The target is an SRPBCC family protein from the Terrabacteria group.

Target sequence: MVNYKISMDINKPINEVVSLYTNLGRMTEWEPGLKEIIETKGKLFNTGSEGVLVFHYQNQEMRMKTFVESNQLPKQITIIYEMMGTWNRCVNNFKQVNAITVWEMNVEFRFSKPTETPKEKFIEQTTSGMKLFKAFVEQN

Starting nanobody, numbered sequentially rather than by an antibody scheme: EVQLVESGGGLVQAGGSLRLSCVASGIDFDSFFMAWYRQPPGNERDWVATIFFGGTKYADSVKGRFTVSRDNAKNTLYLQMNSLEPEDTATYYCWDVLNKIWGQGTLVTVSS

Modelled complex:
Amino acid sequence: MVNYKISMDINKPINEVVSLYTNLGRMTEWEPGLKEIIETKGKLFNTGSEGVLVFHYQNQEMRMKTFVESNQLPKQITIIYEMMGTWNRCVNNFKQVNAITVWEMNVEFRFSKPTETPKEKFIEQTTSGMKLFKAFVEQN
Amino acid sequence: EVQLVESGGGLVQAGGSLRLSCVASGIDFDSFFMAWYRQPPGNERDWVATIFFGGTKYADSVKGRFTVSRDNAKNTLYLQMNSLEPEDTATYYCWDVLNKIWGQGTLVTVSS
Repeated sequence: MVNYKISMDINKPINEVVSLYTNLGRMTEWEPGLKEIIETKGKLFNTGSEGVLVFHYQNQEMRMKTFVESNQLPKQITIIYEMMGTWNRCVNNFKQVNAITVWEMNVEFRFSKPTETPKEKFIEQTTSGMKLFKAFVEQN
Repeated sequence: EVQLVESGGGLVQAGGSLRLSCVASGIDFDSFFMAWYRQPPGNERDWVATIFFGGTKYADSVKGRFTVSRDNAKNTLYLQMNSLEPEDTATYYCWDVLNKIWGQGTLVTVSS
């Protein structure tokens, strides 16, 4: 089990940040490799909704299951992701401070089979993904 | 920078086995997201297997015959190939999915 927090400032108001974070039609613009989002239960990102994120890497399709555990936006949304025996719970907190949004992600990973991947590598990958969303939002 | 070096290729008779290795050099290798591809002579590079943390996935053509594994202490990704067929003849490459880095390849020739 791996747990960590990452905090990042986004130079946009909270409603704009949250609106783009949950915009299904635009997720492919900031999530590398993502090609399609399939809603399998309910409507993303309502609490209890389910979907599949379809990624393509080097002509190989990868499918990530998603489940919205809780949507309390604009303040918080909790999403669980699952792919190939890896379970990942992300608690996204958003807080407006003056004209900017402070984004804190609380991340938990669990594995069906042991991994020796260092925590630092998880943090690096999560930070990289958060930076891509930040750049996307700040350019709109 | 990360370099990936495959080894273990060679000539083997049909029905035989080989184990390929992919060793990272230069920088700390602990990529949780790796794959094996192969390029048959005169053909495009085809996906063989993926490892994502402890999870694995295989192309239908190799399922049940090939096993991908990793030893992080040795910075090594393995491909165990059993029940080899002439159609498995190819140059085999390891691929670091997130860093987009290929190895140089190792040739496997399966004779009938």

Every structure here is predicted, and every binding outcome is computed from those structures rather than measured.

## Mutant 1

What do Phe53Met and Lys57Arg do to the starting design, our first template? In the binder's CDR2, Phe53 nestles among target Thr86, Phe111, Thr115, Thr117 and Phe122, while Lys57 hydrogen-bonds to the backbone of target Glu61.

Predicted affinity is far lower, and the template stays. No reliable pose emerges, but flexible methionine may fill an aromatic pocket poorly.

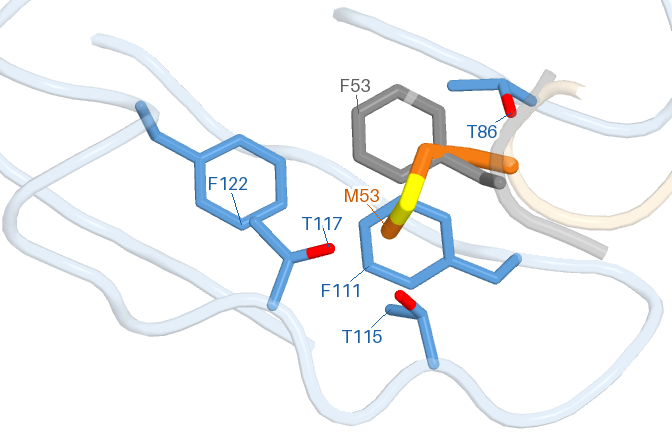
Phe53Met is laid onto the template's pose near target Phe111 and Phe122, with the old side chain gray, the new one orange and target residues blue. Each close-up shows one of several predicted models, with close polar atoms joined by dashes; only those that persist from model to model count as bonds in the text.

## Mutant 2

How does the binder take Phe32His in CDR1 and Leu98Ile in CDR3? Both original residues rest against target Gln125, in a helix.

The predicted effect is strongly negative, so neither is kept. The complex is too uncertain for its contacts to explain why.

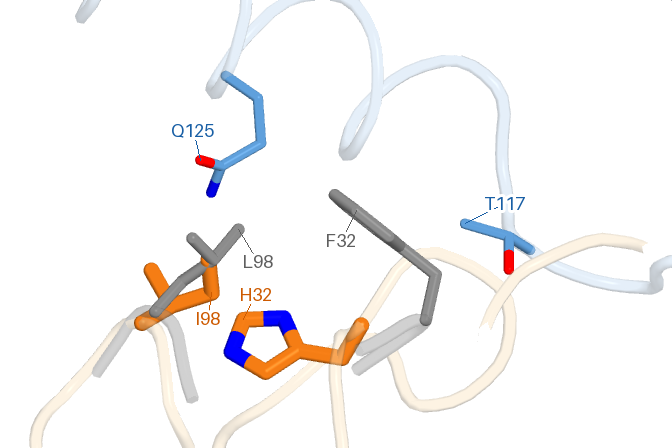
Phe32His and Leu98Ile are superimposed on the template's pose beside target Thr117 and Gln125.

## Mutant 3

What follows from Phe33Ile and Thr56Glu? Phe33, in CDR1, lies against target Tyr57 and Met62; Thr56, in CDR2, grazes target Met84.

Predicted affinity is much lower, and both are dropped. Ile33 retains only Met62, and binder Phe53 loses target Thr86. Glu56 gains a salt bridge to target Lys113, and new hydrogen bonds form nearby, but these apparently cannot offset the lost aromatic packing.

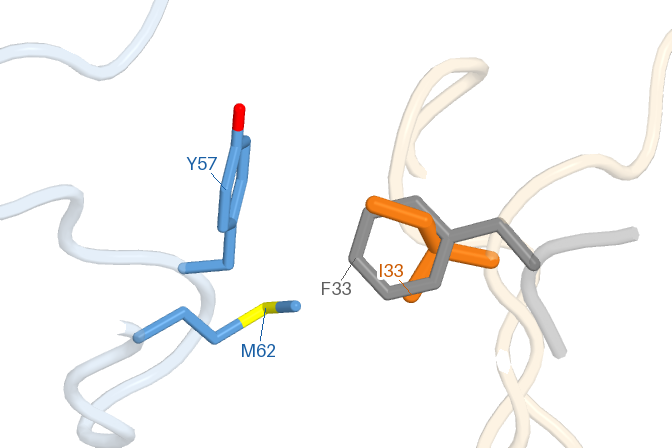
Phe33Ile is shown with target Tyr57 and Met62.

## Mutant 4

What about Phe29Tyr and Gly55Ser? Phe29, in CDR1, has no lasting contact with the target, and Gly55, in CDR2, only brushes target Met84.

The predicted effect is positive, and this mutant becomes the template. Ser55 presses against Met84 and hydrogen-bonds to its backbone, while binder Thr50 gains a hydrogen bond to target Gln60. Tyr29 still makes no lasting contact. A small hydroxyl anchoring the target's loop is a plausible reason, though neither mutation is tested alone.

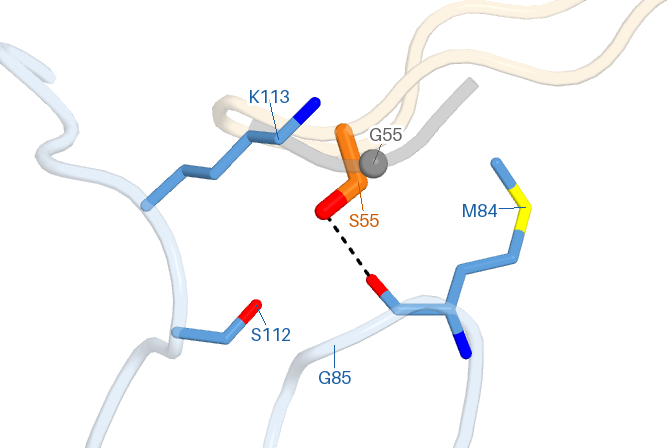
Gly55Ser appears beside target Met84, Gly85, Ser112 and Lys113.

## Mutant 5

Where do Asp30Thr and Asn99Asp lead? Asp30, in CDR1, leans on target Pro118, whereas Asn99, in CDR3, has no regular partner on the target.

Predicted affinity is higher, making this the new template. Thr30 keeps Pro118 and hydrogen-bonds through its backbone to target Lys121, which Asp99 lightly touches. Threonine may suit the nonpolar proline better, and the relocated negative charge may complement the lysine.

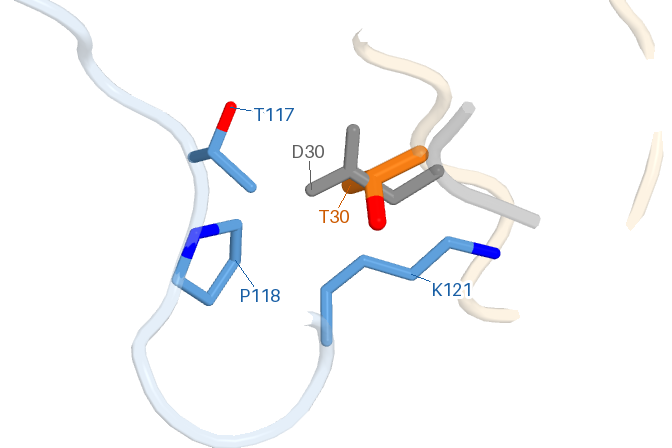
Asp30Thr is drawn with target Thr117, Pro118 and Lys121.

## Mutant 6

Do Gly54Asn and Leu98Phe make a difference? Gly54, in CDR2, skims target Lys113 and Pro114, and Leu98 sits against target Gln125.

The predicted effect is neutral, so the template stands. Asn54 meets Lys113 and hydrogen-bonds to the Pro114 backbone, and binder Asp99 forms a salt bridge with target Lys121. However, Phe98 only grazes target Tyr57 and Gln125, and binder Phe53 loses target Thr115. Gains and losses may cancel.

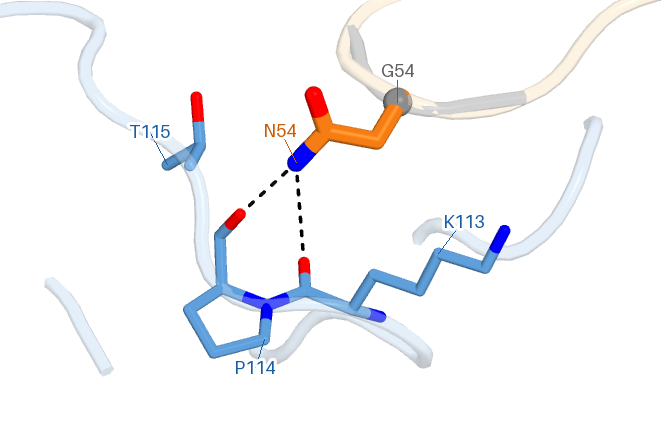
Gly54Asn is shown next to target Lys113, Pro114 and Thr115.

## Mutant 7

What happens with Phe53Trp and Trp95His? Phe53 occupies the pocket around target Phe111 and Phe122, while Trp95, in CDR3, covers target Tyr57 and Gln58.

This pair has far lower predicted affinity and is set aside. Trp53 keeps most of the pocket but loses Thr115, His95 scarcely reaches Gln58, and CDR1 loses packing against target Thr117, Pro118 and Lys121. The larger ring may displace neighboring residues, while the smaller one covers too little.

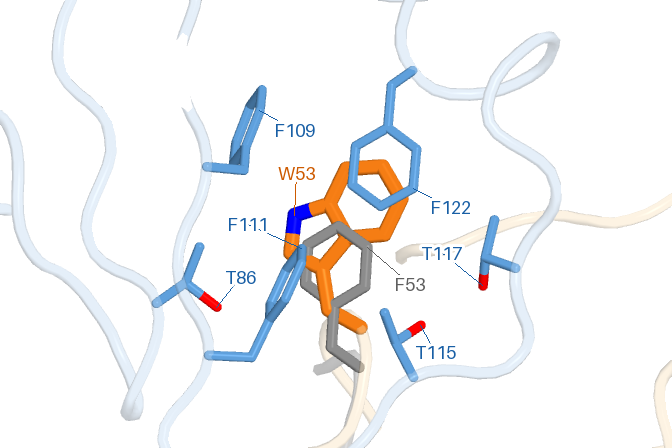
Phe53Trp sits among target Thr86, Phe109, Phe111, Thr115, Thr117 and Phe122.

## Mutant 8

How do Thr50His and Thr56Glu fare in CDR2? Thr50 touches and hydrogen-bonds to target Gln60; Thr56 brushes target Met84.

The predicted effect is heavily negative, leaving the template unchanged. His50 trades Gln60 for target Met62 and Met84, Glu56 finds no stable partner, and binder Lys57 loses its bond to target Glu61. Histidine may be too bulky here, although Glu56, shared with mutant 3, is also suspect.

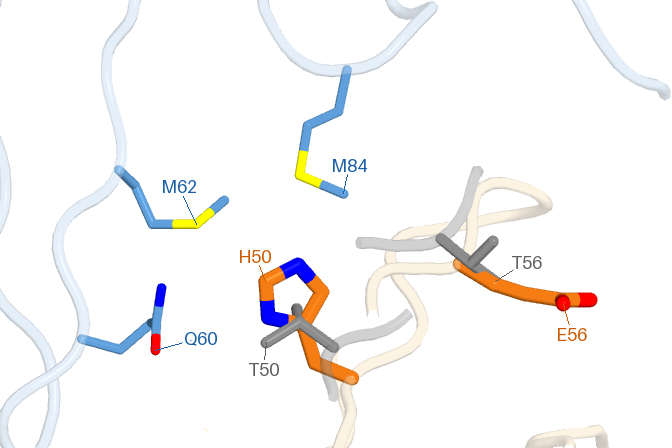
Thr50His and Thr56Glu appear with target Gln60, Met62 and Met84.

## Mutant 9

What comes of Thr30Gly and Phe52Ile? Thr30 contacts target Pro118 and Lys121, and Phe52, in CDR2, spreads across target Met83, Met84 and Thr86.

Predicted affinity ends up far lower, and neither is retained. Gly30 keeps the backbone bond to Lys121 but loses Pro118, and Ile52 reaches only Met84. Methionines pack well against aromatic faces, which branched isoleucine probably cannot imitate.

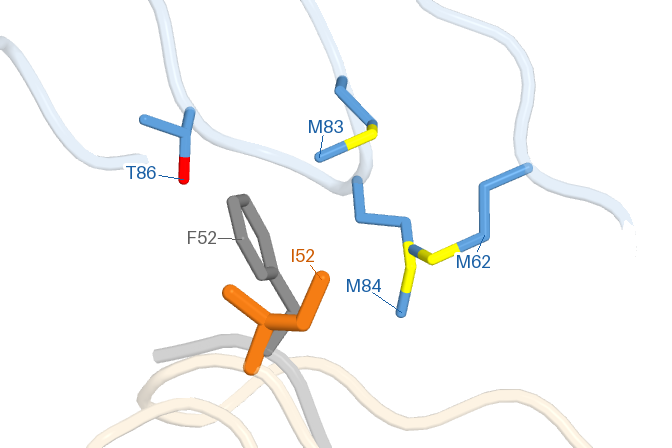
Phe52Ile is drawn against target Met62, Met83, Met84 and Thr86.

## Mutant 10

What is the effect of Phe33Asp and Lys57Ile? Binder Phe33 contacts target Tyr57 and Met62, while binder Lys57 lies along target Met84 and bonds to the Glu61 backbone.

The predicted effect is sharply negative, and the template holds. Without a trustworthy pose, only chemistry offers clues: aspartate brings charge to a nonpolar patch, and isoleucine's side chain cannot hydrogen-bond.

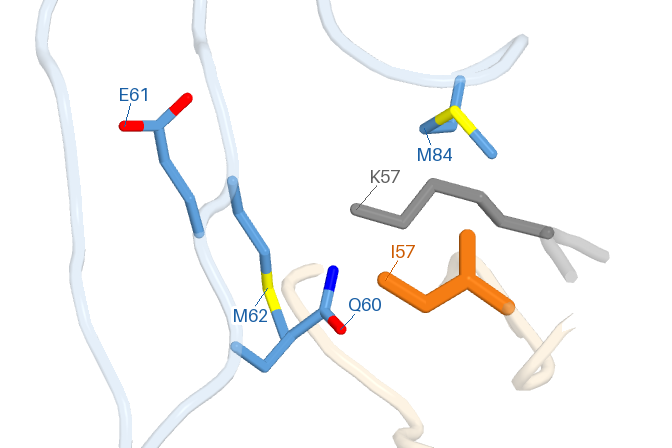
Lys57Ile is shown near target Gln60, Glu61, Met62 and Met84.

## Mutant 11

How do Phe32Pro and Val97Ala play out? Phe32 now touches target Thr117, Lys121 and Gln125, and Val97, in CDR3, touches target Tyr57.

Higher predicted affinity makes this mutant the template. Pro32 keeps only Thr117, Ala97 has no persistent contact, and binder Thr30 and Phe53 shed some contacts too. Yet binder Tyr29 now settles onto target Pro118 and Lys121, and Phe52 reaches target Met62. Proline may reshape CDR1 favorably, or the smaller side chains may let the binder seat better.

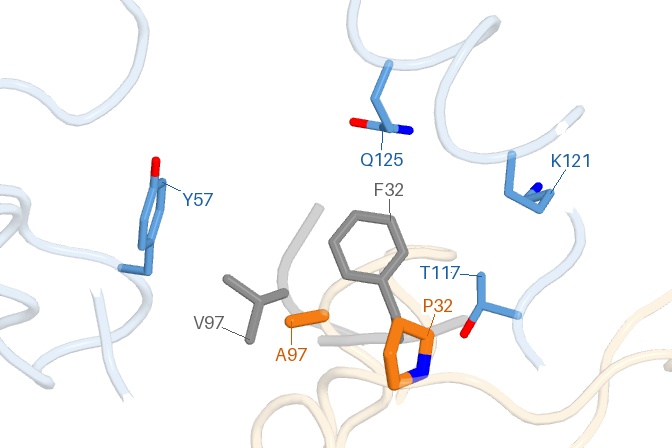
Phe32Pro and Val97Ala appear with target Tyr57, Thr117, Lys121 and Gln125.

## Mutant 12

What do Thr30Ser and Phe52Leu bring? Thr30 now just skims target Glu116 and Thr117, while Phe52 spans target Met62, Met83, Met84 and Thr86.

The predicted effect is negative, so both are discarded. Ser30 makes the same light contacts, but Leu52 holds only Met84. The missing ring is the likelier cause.

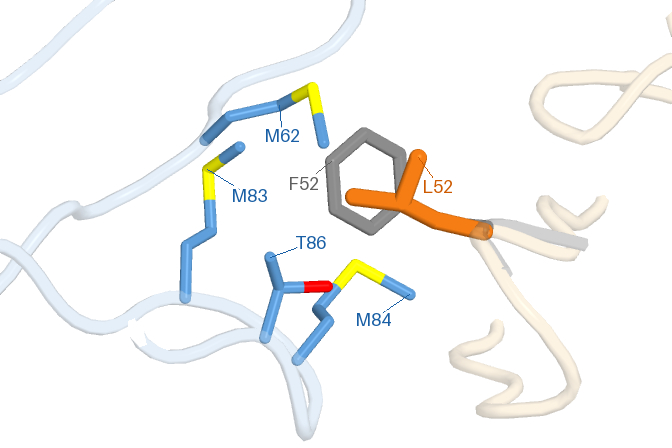
Phe52Leu is shown beside target Met62, Met83, Met84 and Thr86.

## Mutant 13

How does the template respond to Phe52Tyr and Trp95Asp? Phe52 covers the target's methionine patch, and Trp95 rests on target Gln58.

Predicted affinity is much lower; the template remains. No dependable pose is found. Aspartate removes a broad packing surface, and tyrosine's hydroxyl may fit poorly among methionines, so either could be responsible.

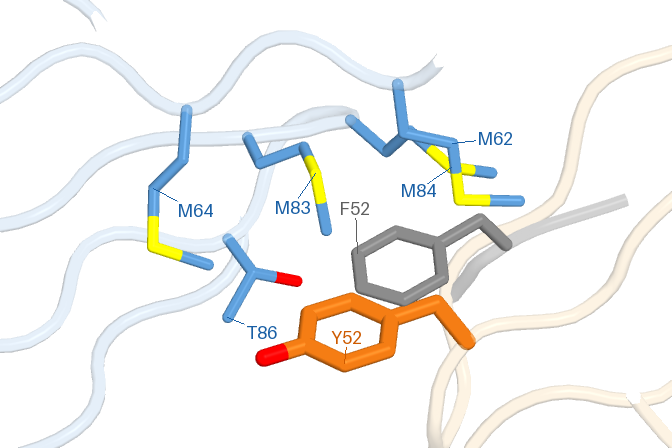
Phe52Tyr is drawn with target Met62, Met64, Met83, Met84 and Thr86.

## Mutant 14

What results from Tyr29Phe and Phe33Lys in CDR1? Tyr29 lies against target Pro118 and Lys121, and Phe33 against target Met62.

A large negative effect is predicted, and neither carries forward. Phe29 loses its hold on the target, and binder Tyr37 and Trp47 lose hydrogen bonds to target Gln60. Lys33 still touches Met62, but a charged, flexible chain probably replaces the ring poorly.

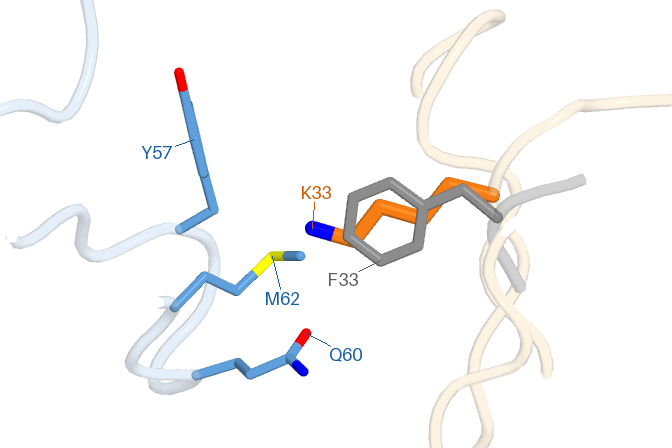
Phe33Lys appears near target Tyr57, Gln60 and Met62.

## Mutant 15

What if Tyr29Phe is paired with Phe52Leu? The original residues contact the target's Pro118 and Lys121 and its methionine patch, respectively.

Predicted affinity is far lower, so the template is kept. Phe29 again disengages, Leu52 retains only Met84, and the same Gln60 bonds vanish. The drop exceeds that of mutant 12, which also carries Leu52, suggesting that Tyr29's hydroxyl matters.

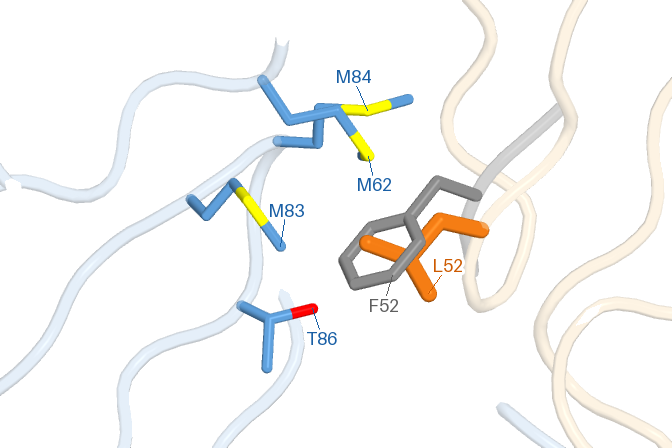
Phe52Leu is shown with target Met62, Met83, Met84 and Thr86.

## Mutant 16

What do Phe52His and Gly54Thr change? Phe52 spans the methionine patch and target Thr86, and Gly54's backbone hydrogen-bonds to target Lys113.

The predicted effect is negative, and both are left behind. His52 keeps Met84 and Thr86, bonding to the Met84 backbone, but loses Met62 and Met83. Thr54 touches Lys113 and hydrogen-bonds to target Ser112, while binder Trp47 loses its Gln60 bond. The new polar contacts seem not to repay the lost nonpolar packing.

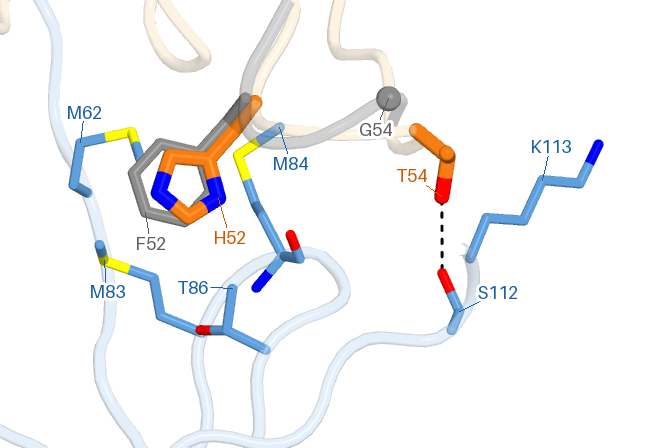
Phe52His and Gly54Thr appear with target Met62, Met83, Met84, Thr86, Ser112 and Lys113.

## What this target wants

The best design is mutant 11, with far higher predicted affinity than the start. It carries Phe29Tyr, Asp30Thr, Phe32Pro, Gly55Ser, Val97Ala and Asn99Asp.

Final sequence: EVQLVESGGGLVQAGGSLRLSCVASGIDYTSPFMAWYRQPPGNERDWVATIFFGSTKYADSVKGRFTVSRDNAKNTLYLQMNSLEPEDTATYYCWDALDKIWGQGTLVTVSS

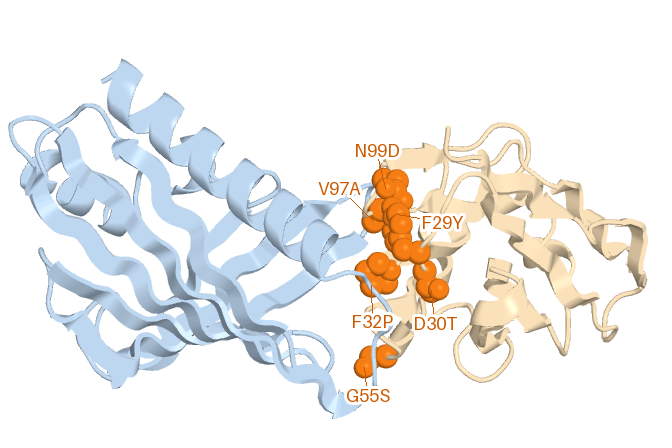
The final complex shows the target in pale blue, the binder in pale orange and the side chains that differ from the start as orange spheres.

The predictions favor an aromatic core on the binder: Phe33 against target Met62, Phe52 across Met62, Met83, Met84 and Thr86, Phe53 beside Phe111 and Phe122, and Trp95 on Gln58. Around it, they favor hydrogen-bonding side chains: Ser55 and Lys57 reaching the backbones of target Met84 and Glu61, and Thr50 joining framework Tyr37 and Trp47 at target Gln60. They also favor Tyr29 against target Pro118 and Lys121, with compact residues at binder positions 30, 32 and 97 and aspartate at 99.

Since mutations come in pairs, individual credit remains uncertain. Still, the predictions argue against replacing the core rings, even with other aromatics, putting charge at binder position 33, or introducing His50 or Glu56. Extra hydrogen bonds or salt bridges are not predicted to compensate for lost aromatic packing.